The target was a Tox-REase-5 domain-containing protein from Bacteroidota.

Target sequence: MAEAGAKRGIAETMEQLAKKEGGNIAKVTDGSIDEIAEQVVKKPTYRIGESDGGPGTWENRHSPQKGADYQKKTTGAPDNTEYVVKTDKMKSGEKKFDGYDPETNTLQDSKDWDKWPPKGDSDWARRRRQQMLDSARKDAEIAQEAGSKLEWHVPTQAKADELADLFDDANIDIDVIVVPK

Starting minibinder sequence: QEAALVAALLRVVHRAFKELYYNPSAEQPLEEKFRGSLAPFDVLDEDVEIFVNYVLTYRARRAKKGKGESLADFRRFALRRVRVFLRLYRARQQ

Modelled complex:
Amino acid sequence: MAEAGAKRGIAETMEQLAKKEGGNIAKVTDGSIDEIAEQVVKKPTYRIGESDGGPGTWENRHSPQKGADYQKKTTGAPDNTEYVVKTDKMKSGEKKFDGYDPETNTLQDSKDWDKWPPKGDSDWARRRRQQMLDSARKDAEIAQEAGSKLEWHVPTQAKADELADLFDDANIDIDVIVVPK
Amino acid sequence: QEAALVAALLRVVHRAFKELYYNPSAEQPLEEKFRGSLAPFDVLDEDVEIFVNYVLTYRARRAKKGKGESLADFRRFALRRVRVFLRLYRARQQ
């Protein structure tokens, strides 16, 4: 199986990193870990009209959304709640995100995808992947403009690996995270 | 209780990265280490496997880009990756 090969490849990569950084990870203390843990457990307020310290505001969603159960699971946001960032990169003047995490300053979108984007070498499949990448790049640029990071939640590791490779190749700054259905 | 869970996760990750720093060729039984540390917390094996894969692939991608590992990098990793795990844990507790 490729699992053992992947673990060895990572070990070799970590060897190169260790030589380069000279033990920086060794400066992490138990006190630092406890402090980080306390930050990690904090929750957003999700209060409509408020920002939770971020670049946008929580707002009521006006229309039903497919995948709402997955979005609630992955972002923690209440039903019919989204996080809206003002931007002149959108004709509407705003971009709606599925959530926001103030502790990481990260905008969040949930992609309840089984088979999208399409695979294969057909002209259709390549165009659809490029359209997805163009949209993702725009969203990443909006997040960067707002001073925040962007993460995508997807249901399977296979999908996350595919997207992460596509984003790395295209230099799109979106962190892809697996959240099982 | 959640802070204790997160601290346990972070200590296993931190120890694993330190071991690779001192012995880069060492085999890392991360799943066993995480399951051992997480035993008090009633977590799913599938969630442990996802998190282990995250640790392995995230560090490889950072190293490939020539980025180091500092306290700030470790904090960023912790805040972004472990919060996803925590959301899974919370969803299952409800």

All structures and outcomes below were computed, so they describe the expected quality of the interface and rest on no experiment.

The first mutant carried K18->E in the binder's helix 1 with Y54->K and A63->E in helix 3, and the predicted effect was strongly negative. Binder Y54 had lain against target I177 and hydrogen-bonded to the backbone of V176 and V178. Binder K18 had only grazed target I25, and A63 had no lasting partner. The mutant could not be placed reliably on the target, so there were no new contacts to show which substitution did the harm. The starting design was kept.

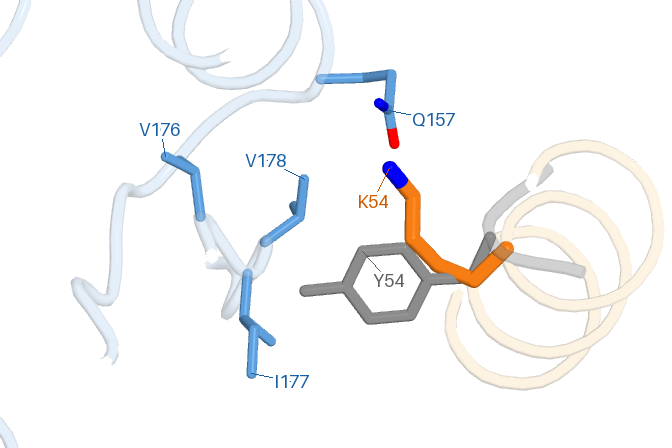
Y54->K near target Q157, V176, I177 and V178, with the mutant overlaid on the earlier pose (old side chain gray, new one orange, target residues blue). Throughout, dashed lines are the polar contacts of just the one model drawn; the text counts only contacts that most of the models share.

A3->L, V6->F and R61->I together had a large negative predicted effect. In helix 1, V6 had fitted against target A37 and V40, with A3 just reaching the same target helix. In helix 3, R61 had formed a salt bridge with target D168. Again no dependable binding arrangement emerged. Crowding by the larger side chains and loss of the charge pair were both plausible causes, but they could not be separated.

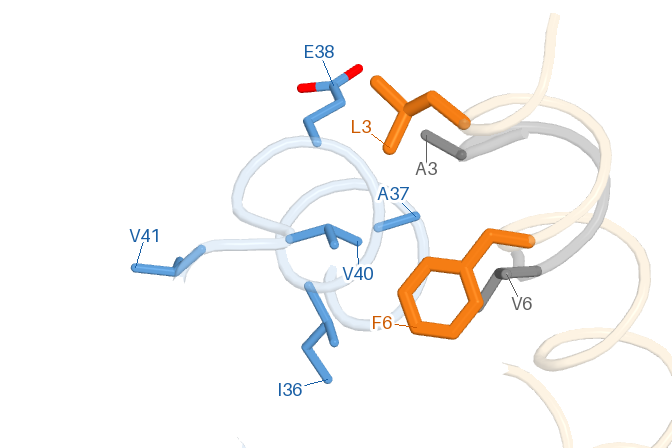
V6->F and A3->L beside target I36, A37, E38, V40 and V41.

For R75->F, alone in helix 4, the predicted effect was positive. The arginine had rested on target I36 and hydrogen-bonded to Q39, whereas the phenylalanine settled against target M14 and I25. An aromatic ring probably suited these nonpolar side chains, which it could cover without burying a charge. Binder L71 also picked up target A18, and binder R11 gained a hydrogen bond to the backbone of target D30. This mutant became the best design so far.

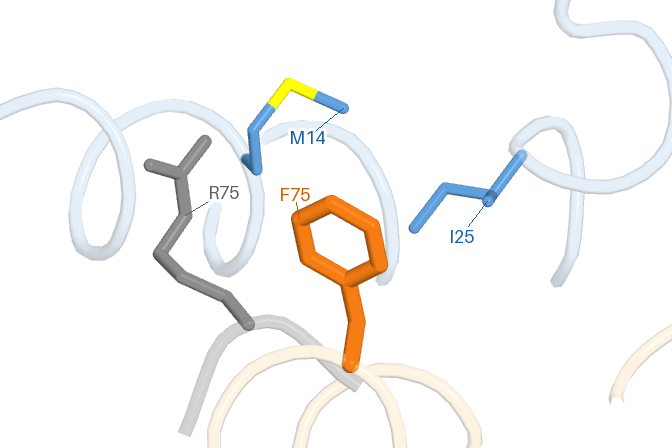
R75->F with target M14 and I25, the old binder overlaid on the new pose.

Next came E69->D in a binder loop and R76->D in helix 4, with a positive predicted effect. Position 69 had no stable target contact in either form. R76 had made a salt bridge with target E15 but also sat near the like charge of target K149, and the aspartate paired with that lysine instead. Turning repulsion into attraction was the likelier explanation, although neither substitution was tested alone. Binder R80 also shifted its packing from target T104 toward E151 and I177. Both substitutions were carried forward.

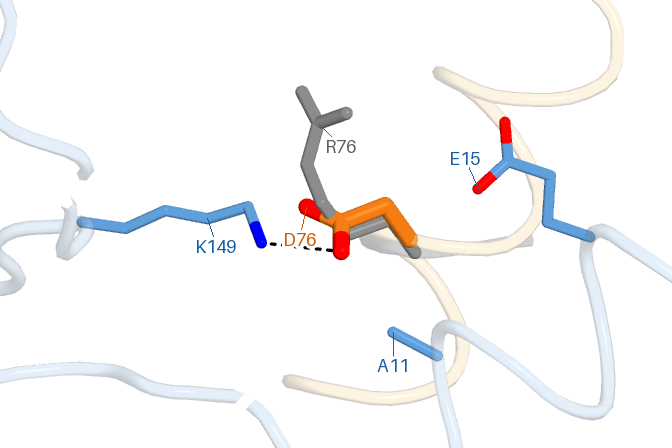
R76->D among target A11, E15 and K149.

The predicted effect of Y58->F, which removed a hydroxyl group from helix 3, was negative. Neither ring touched the target consistently, so direct contacts did not explain the result. Elsewhere, binder V6 lost target V41 and binder L10 lost target A37, while helix 3 gained some contacts, which suggested an indirect change in how the binder sat. Y58 was retained.

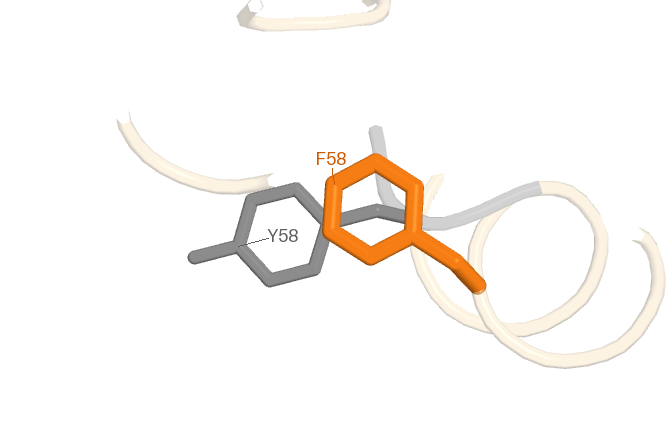
Y58->F, with no target residue near enough to be drawn.

Pairing E2->R in helix 1 with R80->H in helix 4 gave a strongly negative predicted effect. R80 had formed salt bridges with E151 and D175 on the target's strands. The shorter, largely neutral histidine lay against target T104 and T106 and hydrogen-bonded to E151, but made neither bridge. At position 2, a glutamate that had brushed target V41 gave way to a positive charge near target K43. Either electrostatic change could have hurt, and both substitutions were dropped.

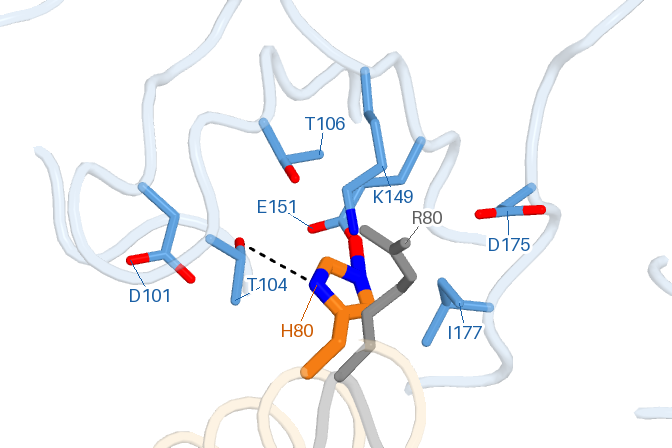
R80->H with surrounding target residues, including T104, T106, E151 and D175.

A mutant with E46->A in helix 3 and R81->P in helix 4 followed, and its predicted effect was sharply negative. E46 had touched target P180 and R81 had lain along target I177, but neither replacement held a contact. Proline lacks the backbone NH needed for helical hydrogen bonding, so it may also have distorted helix 4. The loss of packing between binder L79 and target V40 fitted that idea, though the alanine's share remained unknown.

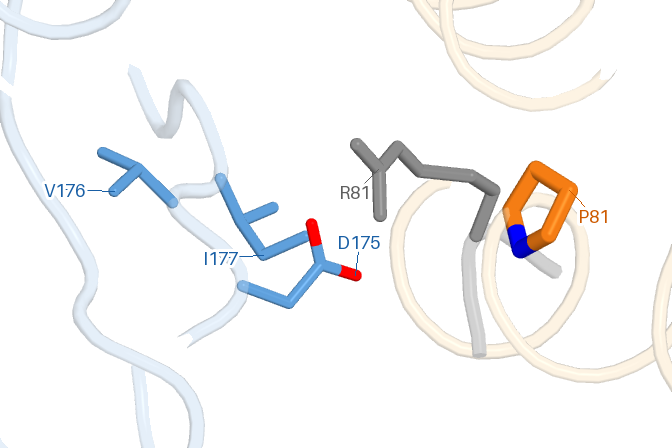
R81->P next to target D175, V176 and I177.

R90->Q, near the end of helix 4, was negative in its predicted effect. Despite sitting close to the like charge of target K43, the arginine had packed against that residue and donated a hydrogen bond to the backbone of target V41. Glutamine lost the bond and scarcely reached K43. The arginine's length and hydrogen bonding apparently outweighed the repulsion, and R90 stayed.

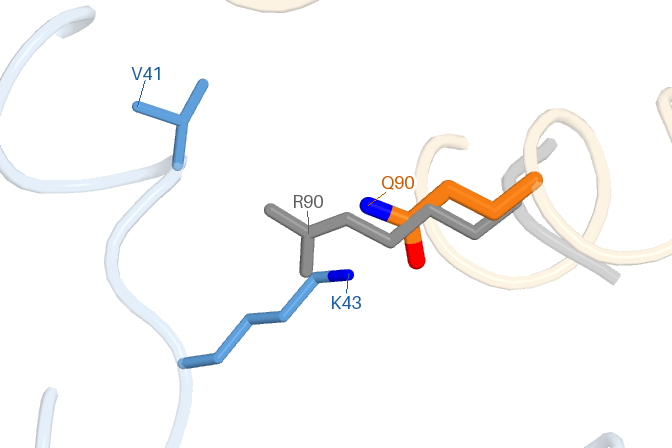
R90->Q beside target V41 and K43.

With H14->K in helix 1, Y54->N in helix 3 and V84->L in helix 4, the predicted effect was positive. H14 had leaned on target I33, while the lysine lay against target I25 and hydrogen-bonded to the backbone of V28. Y54 had by then been bonded to target Q157 and packed against Q157 and V178; the asparagine bonded to the V178 backbone instead. The longer side chain at position 84 moved its contact from target I177 to V179. Target V28 and V178 evidently offered backbone groups that a well-placed polar side chain could satisfy, but no single substitution could be credited. All three entered the best design so far.

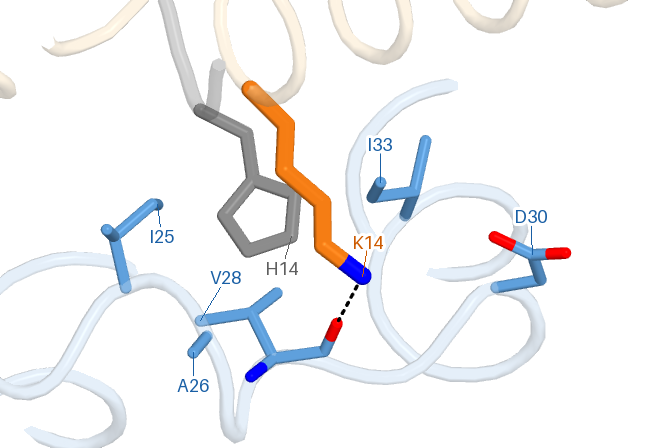
H14->K near target I25, A26, V28, D30 and I33.

Helix 4 then received L79->A, R83->K and L86->V, for a large negative predicted effect. L79 had nestled among target I10, M14 and V40, and L86 had covered target V41. The smaller replacements gave up all of this packing. Lysine at 83 preserved the arginine's hydrogen bonds to the backbone of target V40 and K42 and its salt bridge with D101, and added a bridge to E103. Lost hydrophobic contact therefore seemed the more likely cause, though this was not isolated.

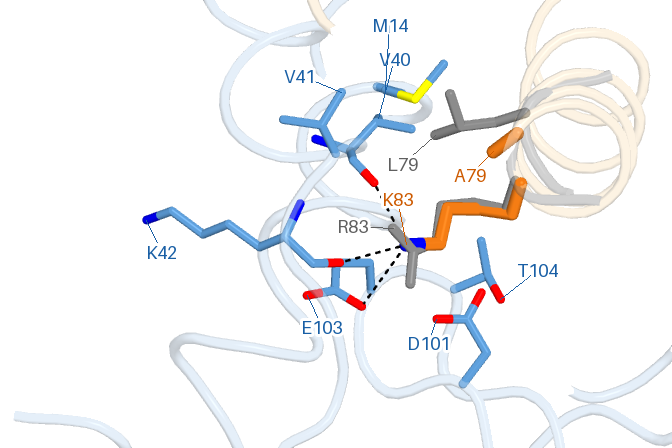
R83->K and L79->A with target M14, V40, K42, D101, E103 and their neighbors.

The combination of V6->L, L10->Q and R80->Y produced a strongly negative predicted effect. In helix 1, V6 had contacted target A37, V40 and V41, and L10 had contacted target I33 and I36. The binder shifted on the target, leaving L6 without a steady partner and Q10 only skimming target A37. Tyrosine at 80 hydrogen-bonded to target Q108 and E151 but could not replace the salt bridges to E151 and D175. A polar residue facing a hydrophobic surface and a neutral one facing acids may both have contributed.

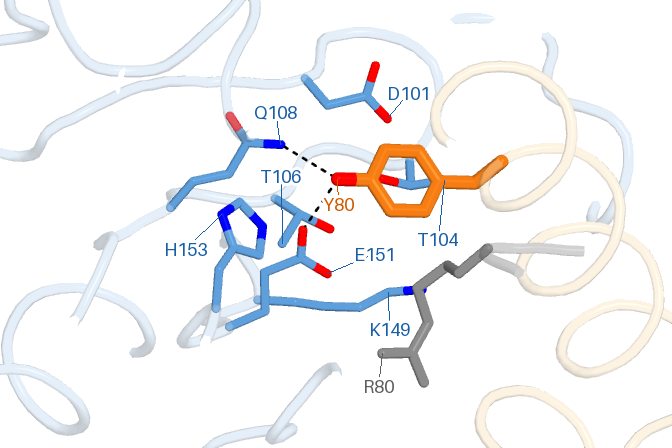
R80->Y amid target residues including D101, T104, Q108 and E151.

E2->D and A3->E, at the start of helix 1, had an essentially neutral predicted effect. Both positions still touched target V41. The new glutamate also reached target E38, adding packing but bringing like charges together. Farther away, binder E46 gained a salt bridge with target K73, and binder R11 lost its bond to the backbone of target D30. Gains and losses may have cancelled, and the best design so far was unchanged.

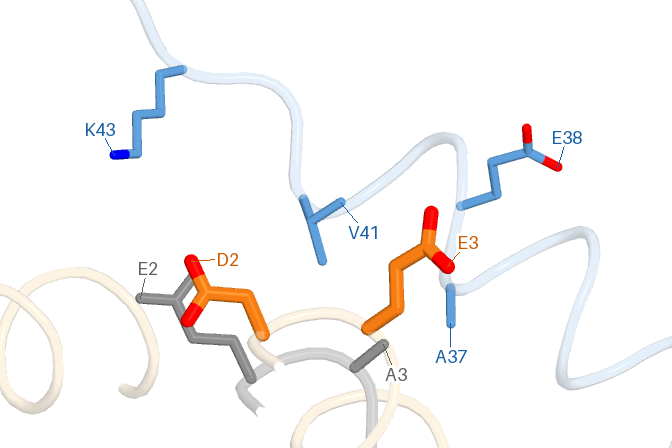
A3->E and E2->D near target A37, E38, V41 and K43.

When T57->R was made in helix 3, the predicted effect was negative. The threonine had hardly met target Q157. Arginine packed against target Q157 and A160, hydrogen-bonded to the A160 backbone and formed a salt bridge with D161, so the local contacts did not account for the decline. However, binder A3, F77 and R80 lost their packing with target V41, I177 and K149, respectively. Accommodating the long side chain may have cost more across the interface than it added nearby.

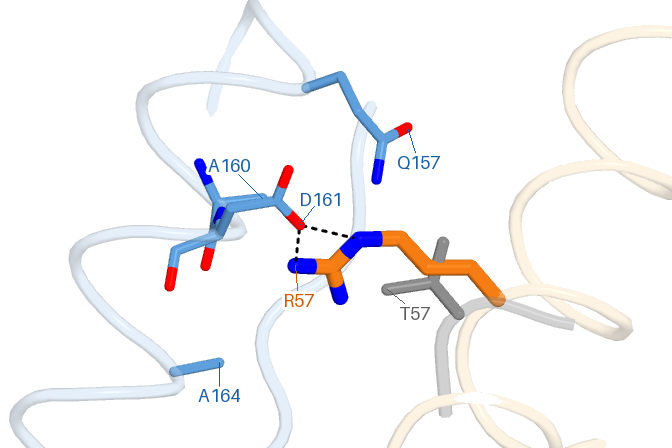
T57->R facing target Q157, A160, D161 and A164.

T57->R appeared again alongside R83->K, and the pair had a negative predicted effect. This time R57 merely rested on target Q157. K83 kept the bonds to the backbone of target V40 and K42 and bridged to both D101 and E103, but lost the arginine's contact with target T104. Since T57->R had been unfavorable alone, the lysine could not be blamed; it simply did not rescue the mutant. Neither substitution was adopted.

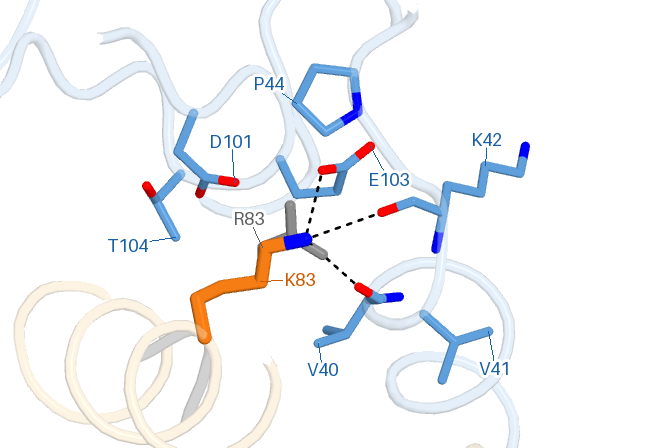
R83->K with nearby target residues, including V40, K42, D101, E103 and T104.

F77->Y added a hydroxyl group in helix 4, and the predicted effect was about neutral. Phenylalanine had lain across target D175 and I177, while tyrosine held only I177, and binder L88 gained contact with target V179. Either ring seemed able to cover the isoleucine, and the hydroxyl found no hydrogen-bond partner on the target. F77 remained in place.

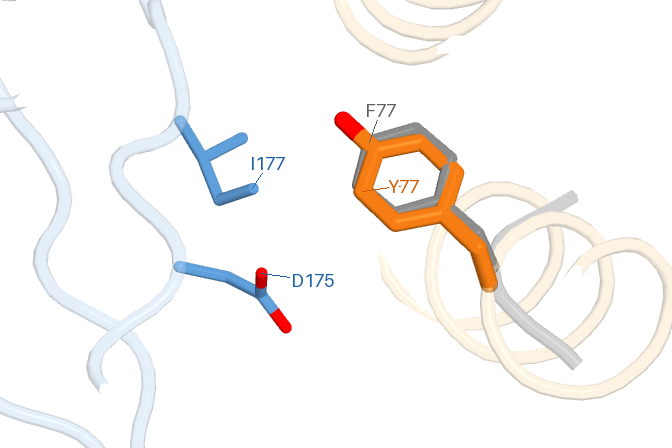
F77->Y against target D175 and I177.

For E46->Y in helix 3 with R80->L in helix 4, the predicted effect was heavily negative. Tyrosine made fuller contact with target P180 than the glutamate had. Leucine kept the packing against target T104 and T106 but gave up K149 and the salt bridges with E151 and D175. Like histidine and tyrosine at binder position 80, it left those acids without the arginine's charge. That shared loss pointed to R80 as important, although each replacement had come with other substitutions.

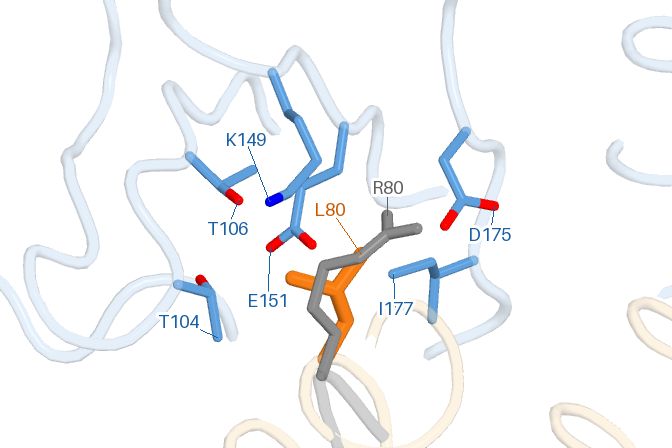
R80->L among target T104, T106, K149, E151, D175 and I177.

P40->G, in a binder loop, had a negative predicted effect. Neither residue made a persistent target contact, so any influence was presumably indirect, perhaps through the greater flexibility of glycine. Binder R61 lost its hydrogen bond to the backbone of target A164, and binder A3 and F77 came away from target V41 and I177, although new salt bridges appeared along helix 4. The proline was kept.

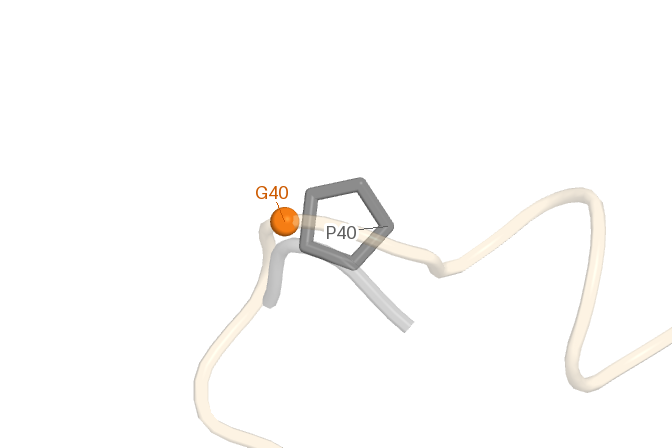
P40->G, with no target residue within drawing distance.

The best design overall was the mutant that added H14->K, Y54->N and V84->L to the earlier R75->F, E69->D and R76->D. Relative to the start, the combined predicted effect was strongly positive, and the interface was modelled with confidence.

Final sequence: QEAALVAALLRVVKRAFKELYYNPSAEQPLEEKFRGSLAPFDVLDEDVEIFVNNVLTYRARRAKKGKGDSLADFFDFALRRVRLFLRLYRARQQ

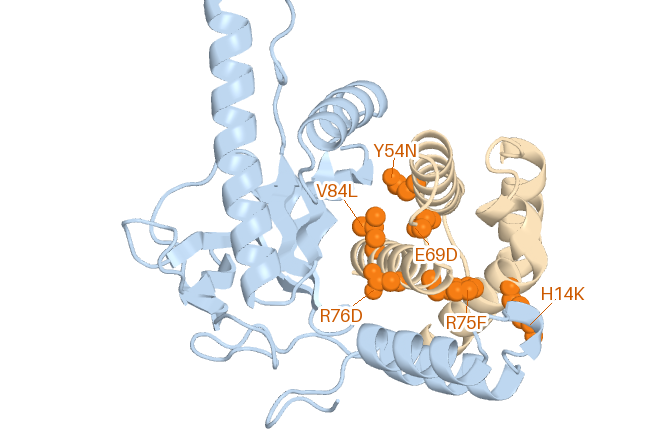
The whole final complex, with the target pale blue, the binder pale orange and the side chains that differ from the start shown as orange spheres.

Taken together, the predictions favored a binder that covered the target's helical surface with nonpolar side chains of fitting size. Binder F75 on target M14 and I25 was the only gain traced to a single substitution. Around it, binder L79 met target I10, M14 and V40, binder L10 met I33 and I36, and binder V6 and L86 covered the stretch from A37 to V41. Mutants that shortened L79 and L86, enlarged V6 or made L10 polar fared much worse, always in combination with other changes. At binder position 77, either phenylalanine or tyrosine served against target I177.

On the target's strands and loops, the predictions favored complementary charges and hydrogen bonds to exposed backbone. That meant arginine at binder position 80 for target E151 and D175, an acid at 76 for target K149, and basic side chains at 83 and 87 for target D101. Binder K14, N54, R83 and R90 supplied backbone bonds, while R11, R61 and K65 paired with acids on the target's helices. The predictions disfavored losing the arginine at 80 or 90, placing arginine at 57 and, less certainly, putting proline into helix 4. They also favored keeping binder P40 and Y58, even though neither held a steady contact with the target.